The target is a flavodoxin-like domain-containing protein from Secundilactobacillus.

Target sequence: MTAKNLIAFYSWSGNTEALATAISHLTDSDVYEIKVPADTFSDDMYATSDIAKQQLANNQLPSLSGQVPDVSQYEHVFVGGPTWSGAPSTPVLRFLNAIKDSPVTLIPFYTHAGTAGGYEQAFAKAAAQSHVLKGFGTSGYGVGHAESQVKAWLNRIGID

Starting minibinder sequence: MSIDELNAELLKKLAEIEYEELKDLLKEYDKKARKLGFRISVEVERDGDEITAYVHVYDENDPSNIVAAARVIFENGKVKEFDVPEPGGQ

Predicted starting complex, target first:
């Protein structure tokens, strides 16, 4: 027995986890944390950025820990992560690749530090054949105050 | 102006700044940040022809609380690389 929706998220700093929790309180959703092996990234923000850049340059997205769920049974799949260099984080990109053969309706959500750049465009490109709805982004500073904005966004995109 | 708006403006300007103008830009934005309860710091490292600047916007009352960060690498005074990491790793 599964919920209507899935919330899949990766969080490095905890900000995206907070946003995922807010969405989970407002929707009928199962929650799946996208995890990577220990030592994939650093505790240091600049070292983590360098690791991610190298992953992209070498076309070597990080491995995911655990089993990716079967997404085909969900009406919507929320997919969230931090904004890295104006784009989805590399664990989110790996998750999107893992589900590429099961087209579903995807809904991006993301946290950032002042600007998200072209996050939703990059997300849609990585989502391949899946249909992508309008996403929601907020700053790490703003996430603790975002519940009403999340609720309004969910109403605009038709999620009850 | 909110701190989120200040951070967005600062990051946009940092992406296109020349090194010789960096100090004045940061002085300007530190004055704005201070009105909001934040401060801006910079640390500079030199390696041959490259200058690396680490710019942080942080809570004045809790300096470990960094709300925006950028690493700007200059070559011959011009931005070669601009990086906005996710602050607050744990």
């Amino acid at each position: 027995m599964t919920a209507k929706n899935l919330i899949a998220f990766y969080s490095w700093s905890g900000n995206t986890e907070a946003l995922a929790t807010a969405i989970s309180h407002l929707t009928d959703s199962d929650v799946y944390e996208i995890k990577v092996p220990a030592d994939t990234f650093s505790d240091d923000m600049y070292a983590t950025s360098d690791i991610a850049k190298q992953q992209l340059a070498n076309n070597q997205l990080p491995s995911l820990s655990g089993q990716v769920p079967d997404v085909s049974q969900y009406e919507h799949v929320f997919v969230g992560g931090p904004t890295w260099s104006g784009a989805p984080s590399t664990p989110v990109l790996r998750f999107l690749n893992a589900i590429k053969d099961s087209p579903v309706t995807l809904i991006p959500f993301y946290t950032h530090a002042g600007t998200a750049g072209g996050y939703e465009q990059a997300f849609a490109k990585a989502a391949a054949q899946s249909h992508v709805l309008k996403g929601f982004g907020t700053s790490g500073y703003g996430v603790g105050h975002a519940e009403s904005q999340v609720k309004a966004w969910l109403n605009r995109i038709g999620i009850d | 102006m909110s701190i989120d708006e200040l951070n967005a403006e600062l990051l946009k300007k940092l992406a296109e700044i020349e090194y010789e103008e960096l100090k004045d830009l940061l002085k300007e934005y530190d004055k704005k940040a201070r009105k909001l309860g934040f401060r801006i710091s910079v640390e500079v490292e030199r390696d041959g022809d490259e200058i690396t600047a680490y710019v942080h916007v942080y809570d004045e009352n809790d300096p470990s609380n960094i709300v925006a960060a950028a690493r700007v690498i200059f070559e011959n005074g011009k931005v070669k690389e601009f990086d906005v990491p996710e602050p607050g790793g744990q």

Nothing here is measured experimentally; all structures and binding effects are computational predictions.

The first step introduces D4L+H56K+E86Y, and in comparison to the starting sequence the binder shows a large loss of predicted affinity. Originally, binder Asp4 hydrogen-bonds to target Ser139, and binder His56 lies against target Met45 and Tyr46, hydrogen-bonding to the latter. Binder Glu86, in a loop, rests on target Trp12, Ser13 and Pro82 and hydrogen-bonds to Ser13 and Trp84. The mutant cannot be placed reliably on the target, and no single mutation can be blamed. The starting design remains the parent sequence.

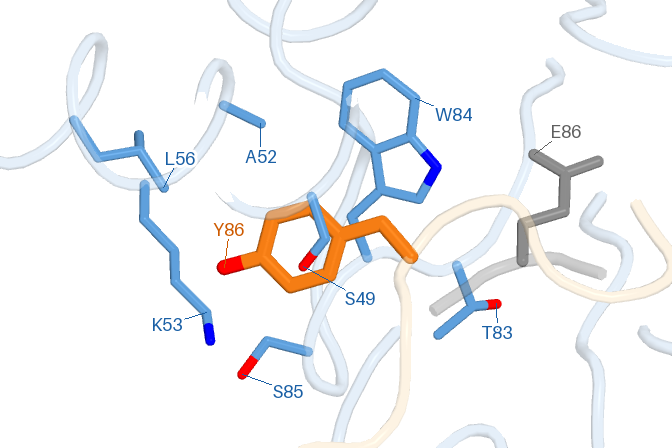
E86Y is shown with the old side chain in gray, the new one in orange, and target residues including Ser49, Lys53 and Trp84 in blue. The close-ups each come from a single predicted structure, whose polar contacts are dashed; the text goes by what most predictions agree on, which may be fewer bonds.

The next mutation, I3L, seems to help predicted binding. In the binder's first helix, isoleucine and leucine both pack against target Tyr141, so the contacts alone do not explain the gain. Leucine branches farther from the backbone and generally suits a helix better, which may contribute. I3L is carried forward into the parent sequence.

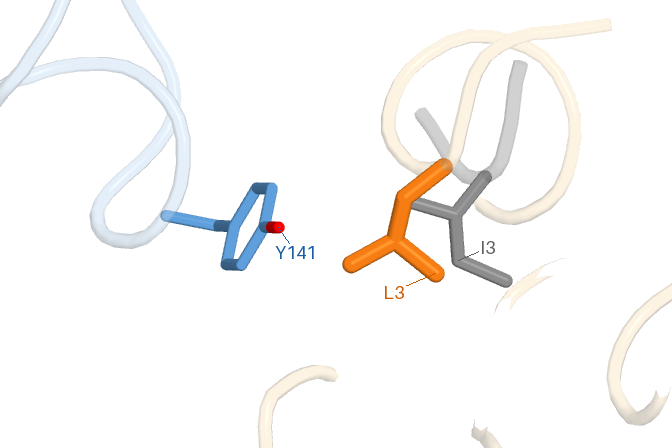
I3L is shown beside target Tyr141.

Predicted affinity after Y54N+H56K+A69G is sharply reduced. On the binder's sheet, Asn54 and Lys56 still reach target Tyr46, but the histidine's hydrogen bond to that residue and its contact with target Met45 are gone. Binder Ala69 also rests on Met45, which Gly69 only grazes. Thinner packing against this target helix plausibly outweighs the hydrogen bonds gained elsewhere, and the set is discarded.

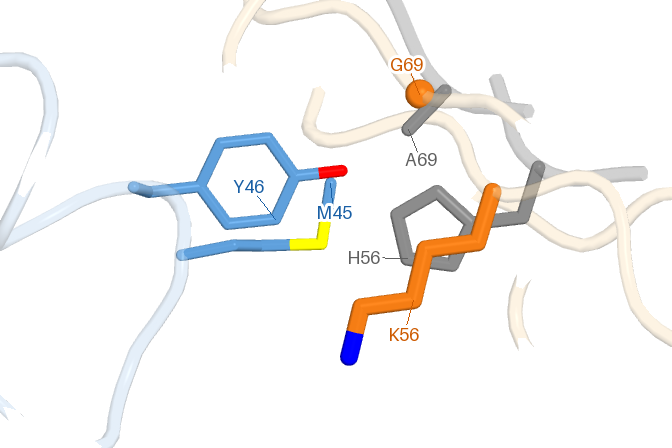
H56K and A69G are shown with target Met45 and Tyr46.

With E86K in place, the binder is predicted to underperform the parent sequence by a wide margin. No dependable bound arrangement emerges, so the lysine's contacts are unknown. A longer, positively charged side chain may be a poor fit where glutamate hydrogen-bonds to target Ser13 and Trp84. Binder Glu86 stays.

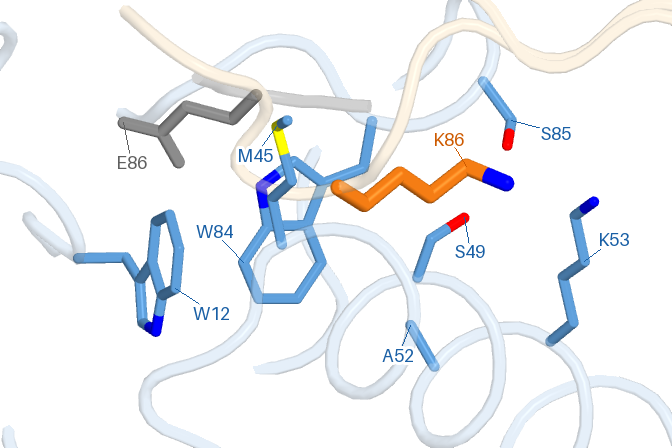
E86K is overlaid on the earlier design's pose, near target Trp12, Lys53 and Trp84.

The binder bearing G88F is modelled to engage the target far less tightly than the parent sequence does. Its loop residue Gly88 only brushes target Trp12, Ser13, Asp43 and Met45. Phenylalanine packs against Met45, but the binder shifts: its Asp4 and Asp83 lose hydrogen bonds to target Ser139 and Ser49, respectively, and its Glu86 trades target Trp12 for other partners. The added bulk, or the loss of glycine's flexibility, seems to unsettle the wider interface, and glycine is kept.

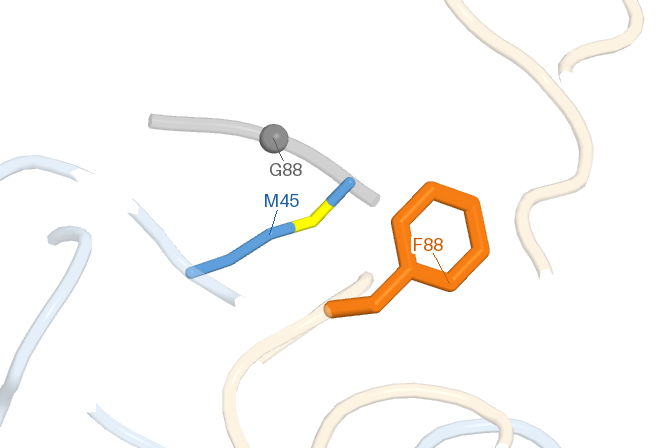
G88F is shown at target Met45, with the old binder laid onto the new pose.

Were the binder to take on D4E+F38H+E86P, the expected result would be a large loss of binding. Binder Glu4 keeps the hydrogen bond to target Ser139, but His38, on the first strand, fails to hold the contact that Phe38 makes with target Tyr141. Binder Pro86 exchanges the glutamate's hydrogen bonds for packing against target Trp12, Thr48, Ser49 and Trp84. This step alone cannot apportion the damage, and none of its mutations is retained.

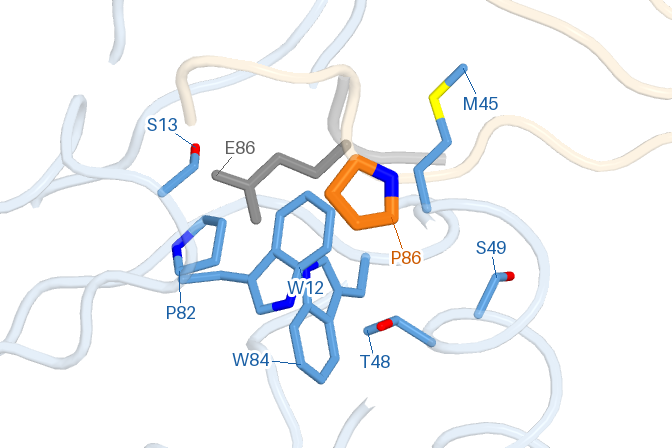
E86P is shown among target residues including Trp12, Ser13, Ser49 and Trp84.

In comparison to the parent sequence, the binder carrying E86P alone shows about the same predicted affinity. Proline nestles against target Trp12, Met45, Thr48, Ser49 and Trp84. Binder Asp4 loses its hydrogen bond, while new contacts form with target Ala113, Thr115 and Tyr141. These gains apparently offset the missing hydrogen bonds, which suggests that the previous loss involves D4E, F38H or the combination. The parent sequence keeps Glu86.

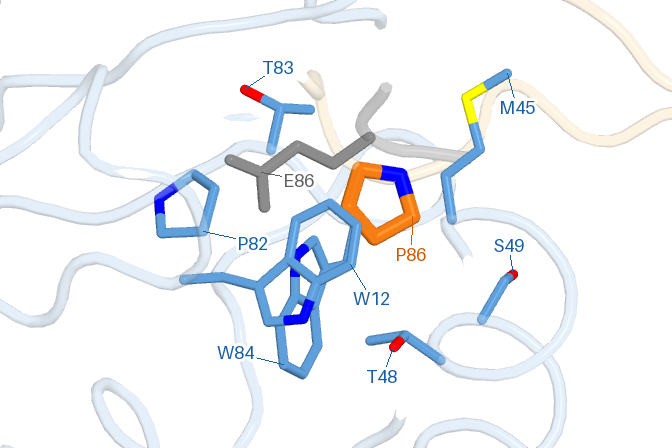
E86P is shown with target Trp12, Met45, Thr48, Ser49 and Trp84.

The mutation N7Q seems not to matter for predicted binding. In the binder's first helix, either amide side chain only skims target Ala113 and Gly114, so the extra methylene group finds little to do. Asn7 is retained.

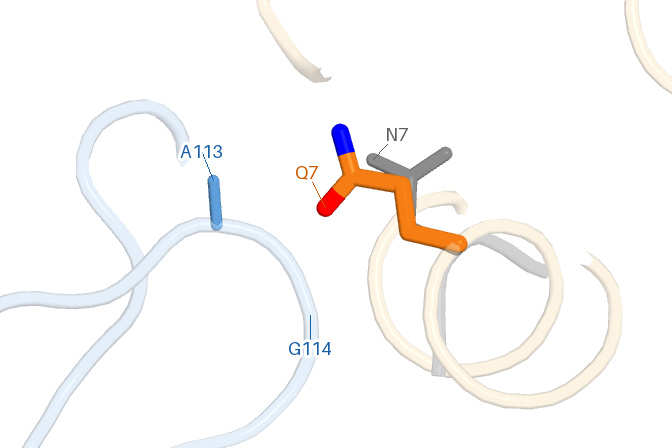
N7Q is shown next to target Ala113 and Gly114.

Computed affinity after N7S+Y54I+A68N is greatly reduced. Binder Ser7 has no lasting contact with the target, Ile54 still meets target Tyr46, and Asn68 turns a glancing contact with target Ala113 into a hydrogen bond to its backbone. Meanwhile, the backbone of binder Ala70 loses its hydrogen bond to target Tyr46. A poorer fit around that tyrosine is one possible cause, although the mutations are not separated. All three are dropped.

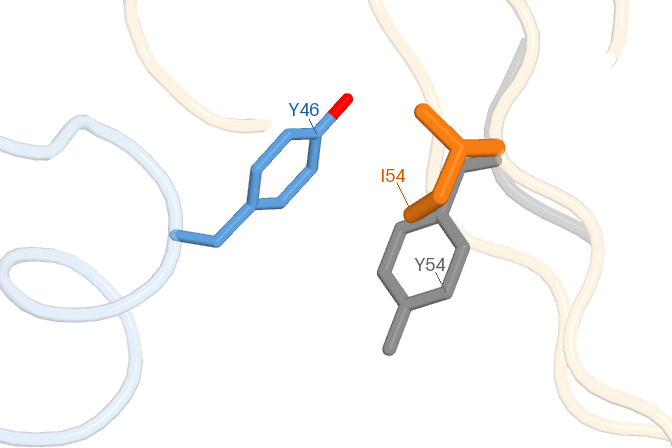
Y54I is shown against target Tyr46.

With R71Y in place, the binder falls far below the parent sequence in predicted binding. Arg71, on the binder's third strand, lies along target Tyr46 and forms a salt bridge with target Asp50, despite the like charge of target Lys53 nearby. The mutant has no trustworthy placement on the target. Tyrosine cannot supply the positive charge, a likely reason for the loss, and Arg71 stays.

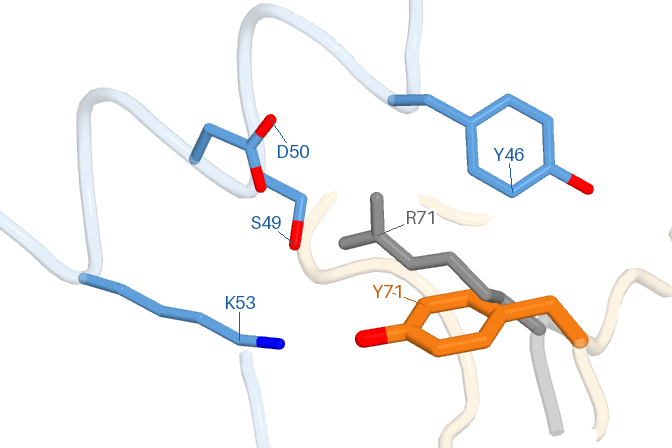
R71Y is shown with target Tyr46, Ser49, Asp50 and Lys53.

The binder bearing L3F+A8L+V67L is predicted to engage the target more tightly than the parent sequence does. Binder Phe3 keeps the contact with target Tyr141, and Leu67, on the third strand, now packs against that ring, which valine scarcely reaches. Binder Leu8 only grazes target Gly114 and Thr115, while binder Asn7 gains a hydrogen bond to the backbone of target Ala113. Fuller hydrophobic cover of Tyr141 is a reasonable explanation, but the credit belongs to the set. All three mutations enter the parent sequence.

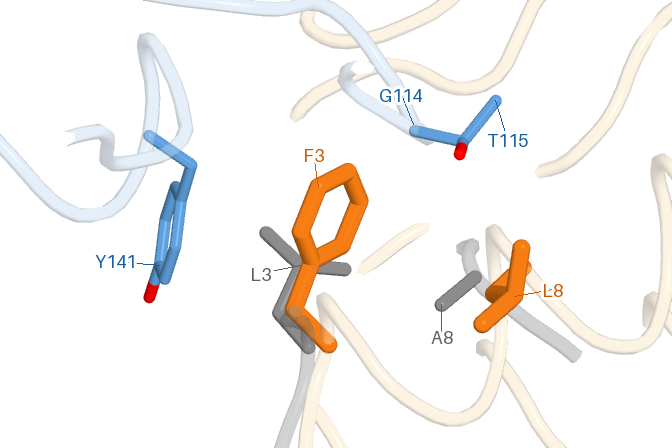
L3F and A8L are shown with target Gly114, Thr115 and Tyr141.

Were this new parent sequence to take on A70F, the computed result would be a loss of binding. The backbone of binder Ala70 hydrogen-bonds to target Tyr46, whereas Phe70 hardly touches that residue, and binder His56 stops packing against it too. The large ring probably disturbs how the sheet meets the tyrosine, and a new contact between binder Leu8 and target Thr115 does not compensate. Alanine is kept.

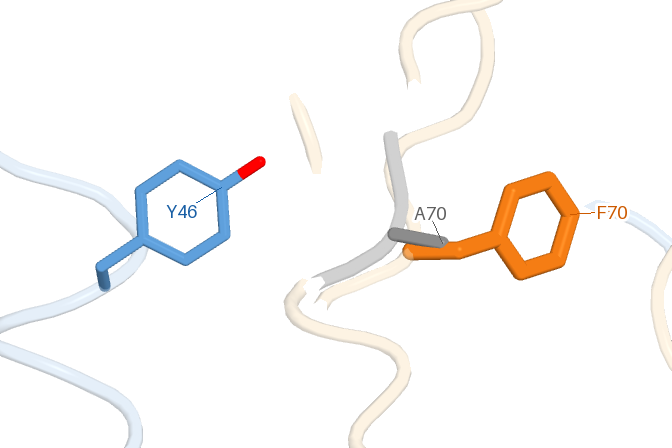
A70F is shown near target Tyr46.

Compared with the parent sequence, the binder carrying Y54N alone shows a loss of predicted affinity. Both side chains reach target Tyr46 from the binder's second strand, so no contact disappears outright. A small polar amide presumably offers a poorer packing surface than an aromatic ring, in keeping with both earlier combinations that replace Tyr54. The mutation is set aside.

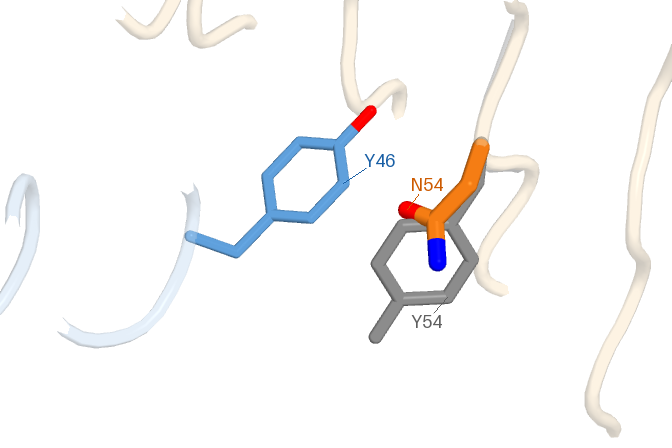
Y54N is shown beside target Tyr46.

The mutation F3E seems to hurt predicted binding severely. Glutamate still lies against target Tyr141, but it puts a charge where hydrophobic side chains appear to be preferred. Binder Asn7 also loses its hydrogen bond to target Ala113, binder Glu86 loosens its hold on target Ser13, and binder Asp83 comes close to the like charge of target Asp50. Phe3 stays.

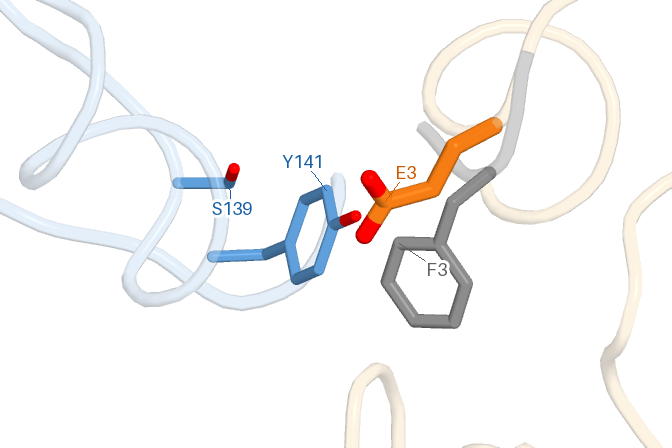
F3E is shown with target Ser139 and Tyr141.

Predicted affinity after R71Y, now made in the updated parent sequence, is again greatly reduced. Once more the binder finds no reliable position. The added packing around target Tyr141 evidently cannot make up for removing the arginine that pairs with target Asp50, and the mutation is rejected.

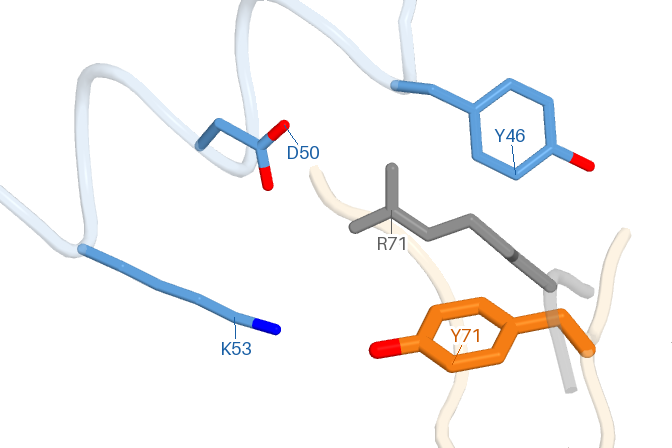
R71Y is shown alongside target Tyr46, Asp50 and Lys53.

With R71I in place, the binder is computed to underperform the parent sequence heavily, and its bound arrangement is likewise uncertain. Neither an aromatic nor an aliphatic side chain stands in for binder Arg71. This supports the inference that the position needs charge and reach toward target Asp50 as well as packing against target Tyr46. Arginine is retained.

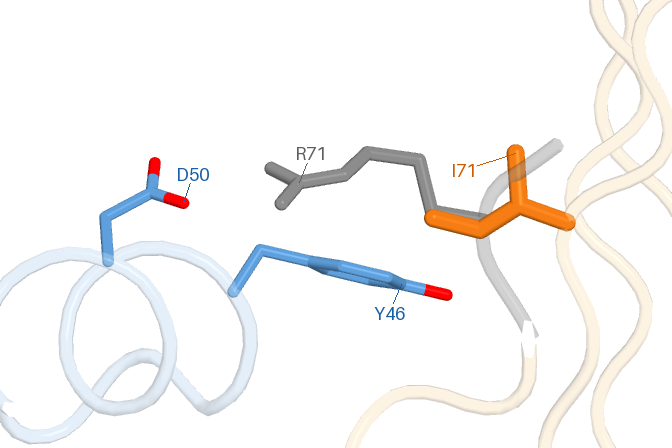
R71I is shown with target Tyr46 and Asp50.

The binder bearing F3L+D4E+E86P is expected to engage the target much less tightly than the parent sequence does. Binder Leu3 still meets target Tyr141, and binder Glu4 still bonds to target Ser139. Binder Pro86 again swaps hydrogen bonds for packing, and binder Asn7 loses its bond to target Ala113. Although E86P alone is about neutral in the earlier background, that tolerance need not extend to a combination. The individual costs are unresolved, and the set is discarded.

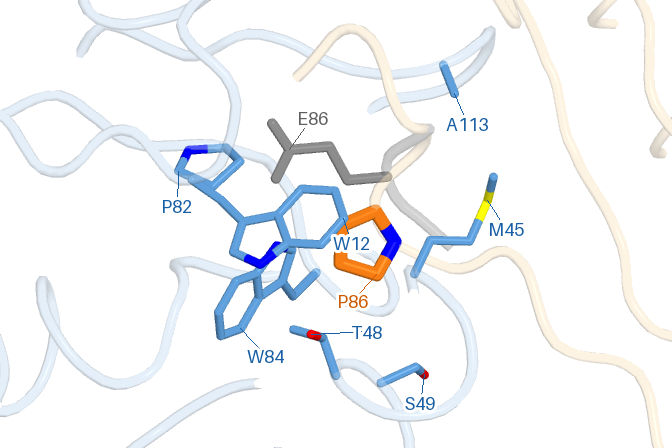
E86P is shown among target residues including Trp12, Thr48, Ser49 and Trp84.

Were the binder to take on F3A, the predicted result would be a large loss of binding. Alanine still touches target Tyr141, but with only a methyl group. Elsewhere, binder Asn7, Ile66 and Glu86 lose contacts with target Ala113, Met45 and Trp12, respectively. Together with F3E, this suggests that a large hydrophobic residue here helps seat the whole binder. Phe3 is kept.

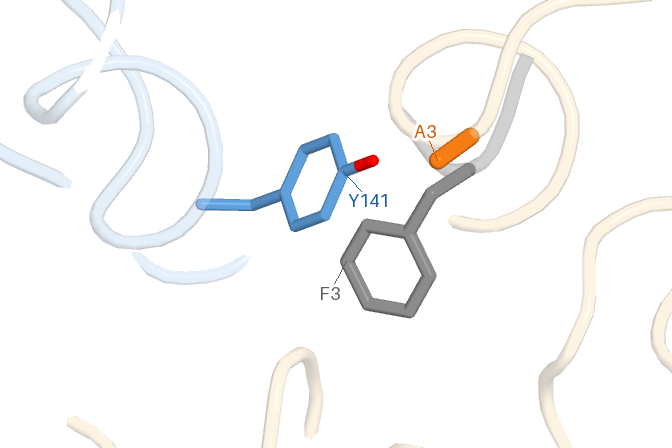
F3A is shown next to target Tyr141.

The best design overall differs from the start by I3F+A8L+V67L. It is predicted to bind better than the starting design, and its interface is modelled with confidence.

Final sequence: MSFDELNLELLKKLAEIEYEELKDLLKEYDKKARKLGFRISVEVERDGDEITAYVHVYDENDPSNILAAARVIFENGKVKEFDVPEPGGQ

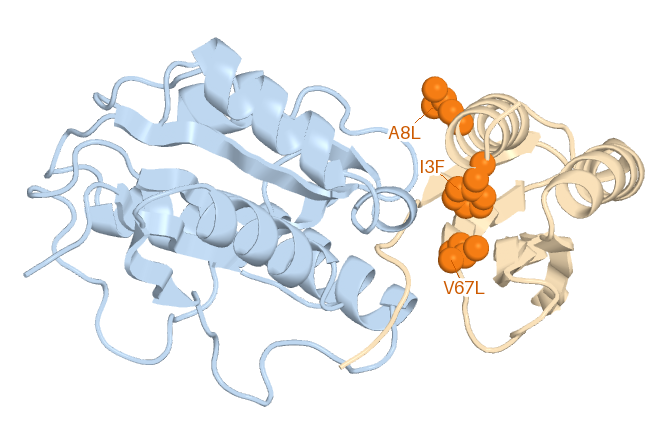
The whole final complex is shown with the target in pale blue, the binder in pale orange, and the side chains that differ from the start as orange spheres.

The predictions favor a binder that surrounds target Tyr141 with large hydrophobic side chains, here Phe3, Phe38 and Leu67. Both improvements involve this patch. At binder position 3, leucine does better than isoleucine, phenylalanine belongs to the best combination, and a tiny or acidic residue is strongly disfavored. On the same helix, Asp4 and Asn7 supply hydrogen bonds to target Ser139 and Ala113.

Against target Met45 and Tyr46, the predictions favor keeping the binder's sheet as it is: aromatic Tyr54, hydrogen-bonding His56, and small alanines at 69 and 70. Binder Arg71 should remain to pair with target Asp50. Binder Glu81 and Asp83 form salt bridges with target Lys53, though neither is tested by mutation.

In the binder loop facing target Trp12, Ser13 and Trp84, the favored residues are Glu86 and Gly88, with proline at 86 tolerated only as a lone change. The changes to avoid are lysine at 86, bulky rings at 70 or 88, a small polar residue at 54, and uncharged replacements for Arg71. A new local contact is worth little in these models if it costs the binder its fit elsewhere.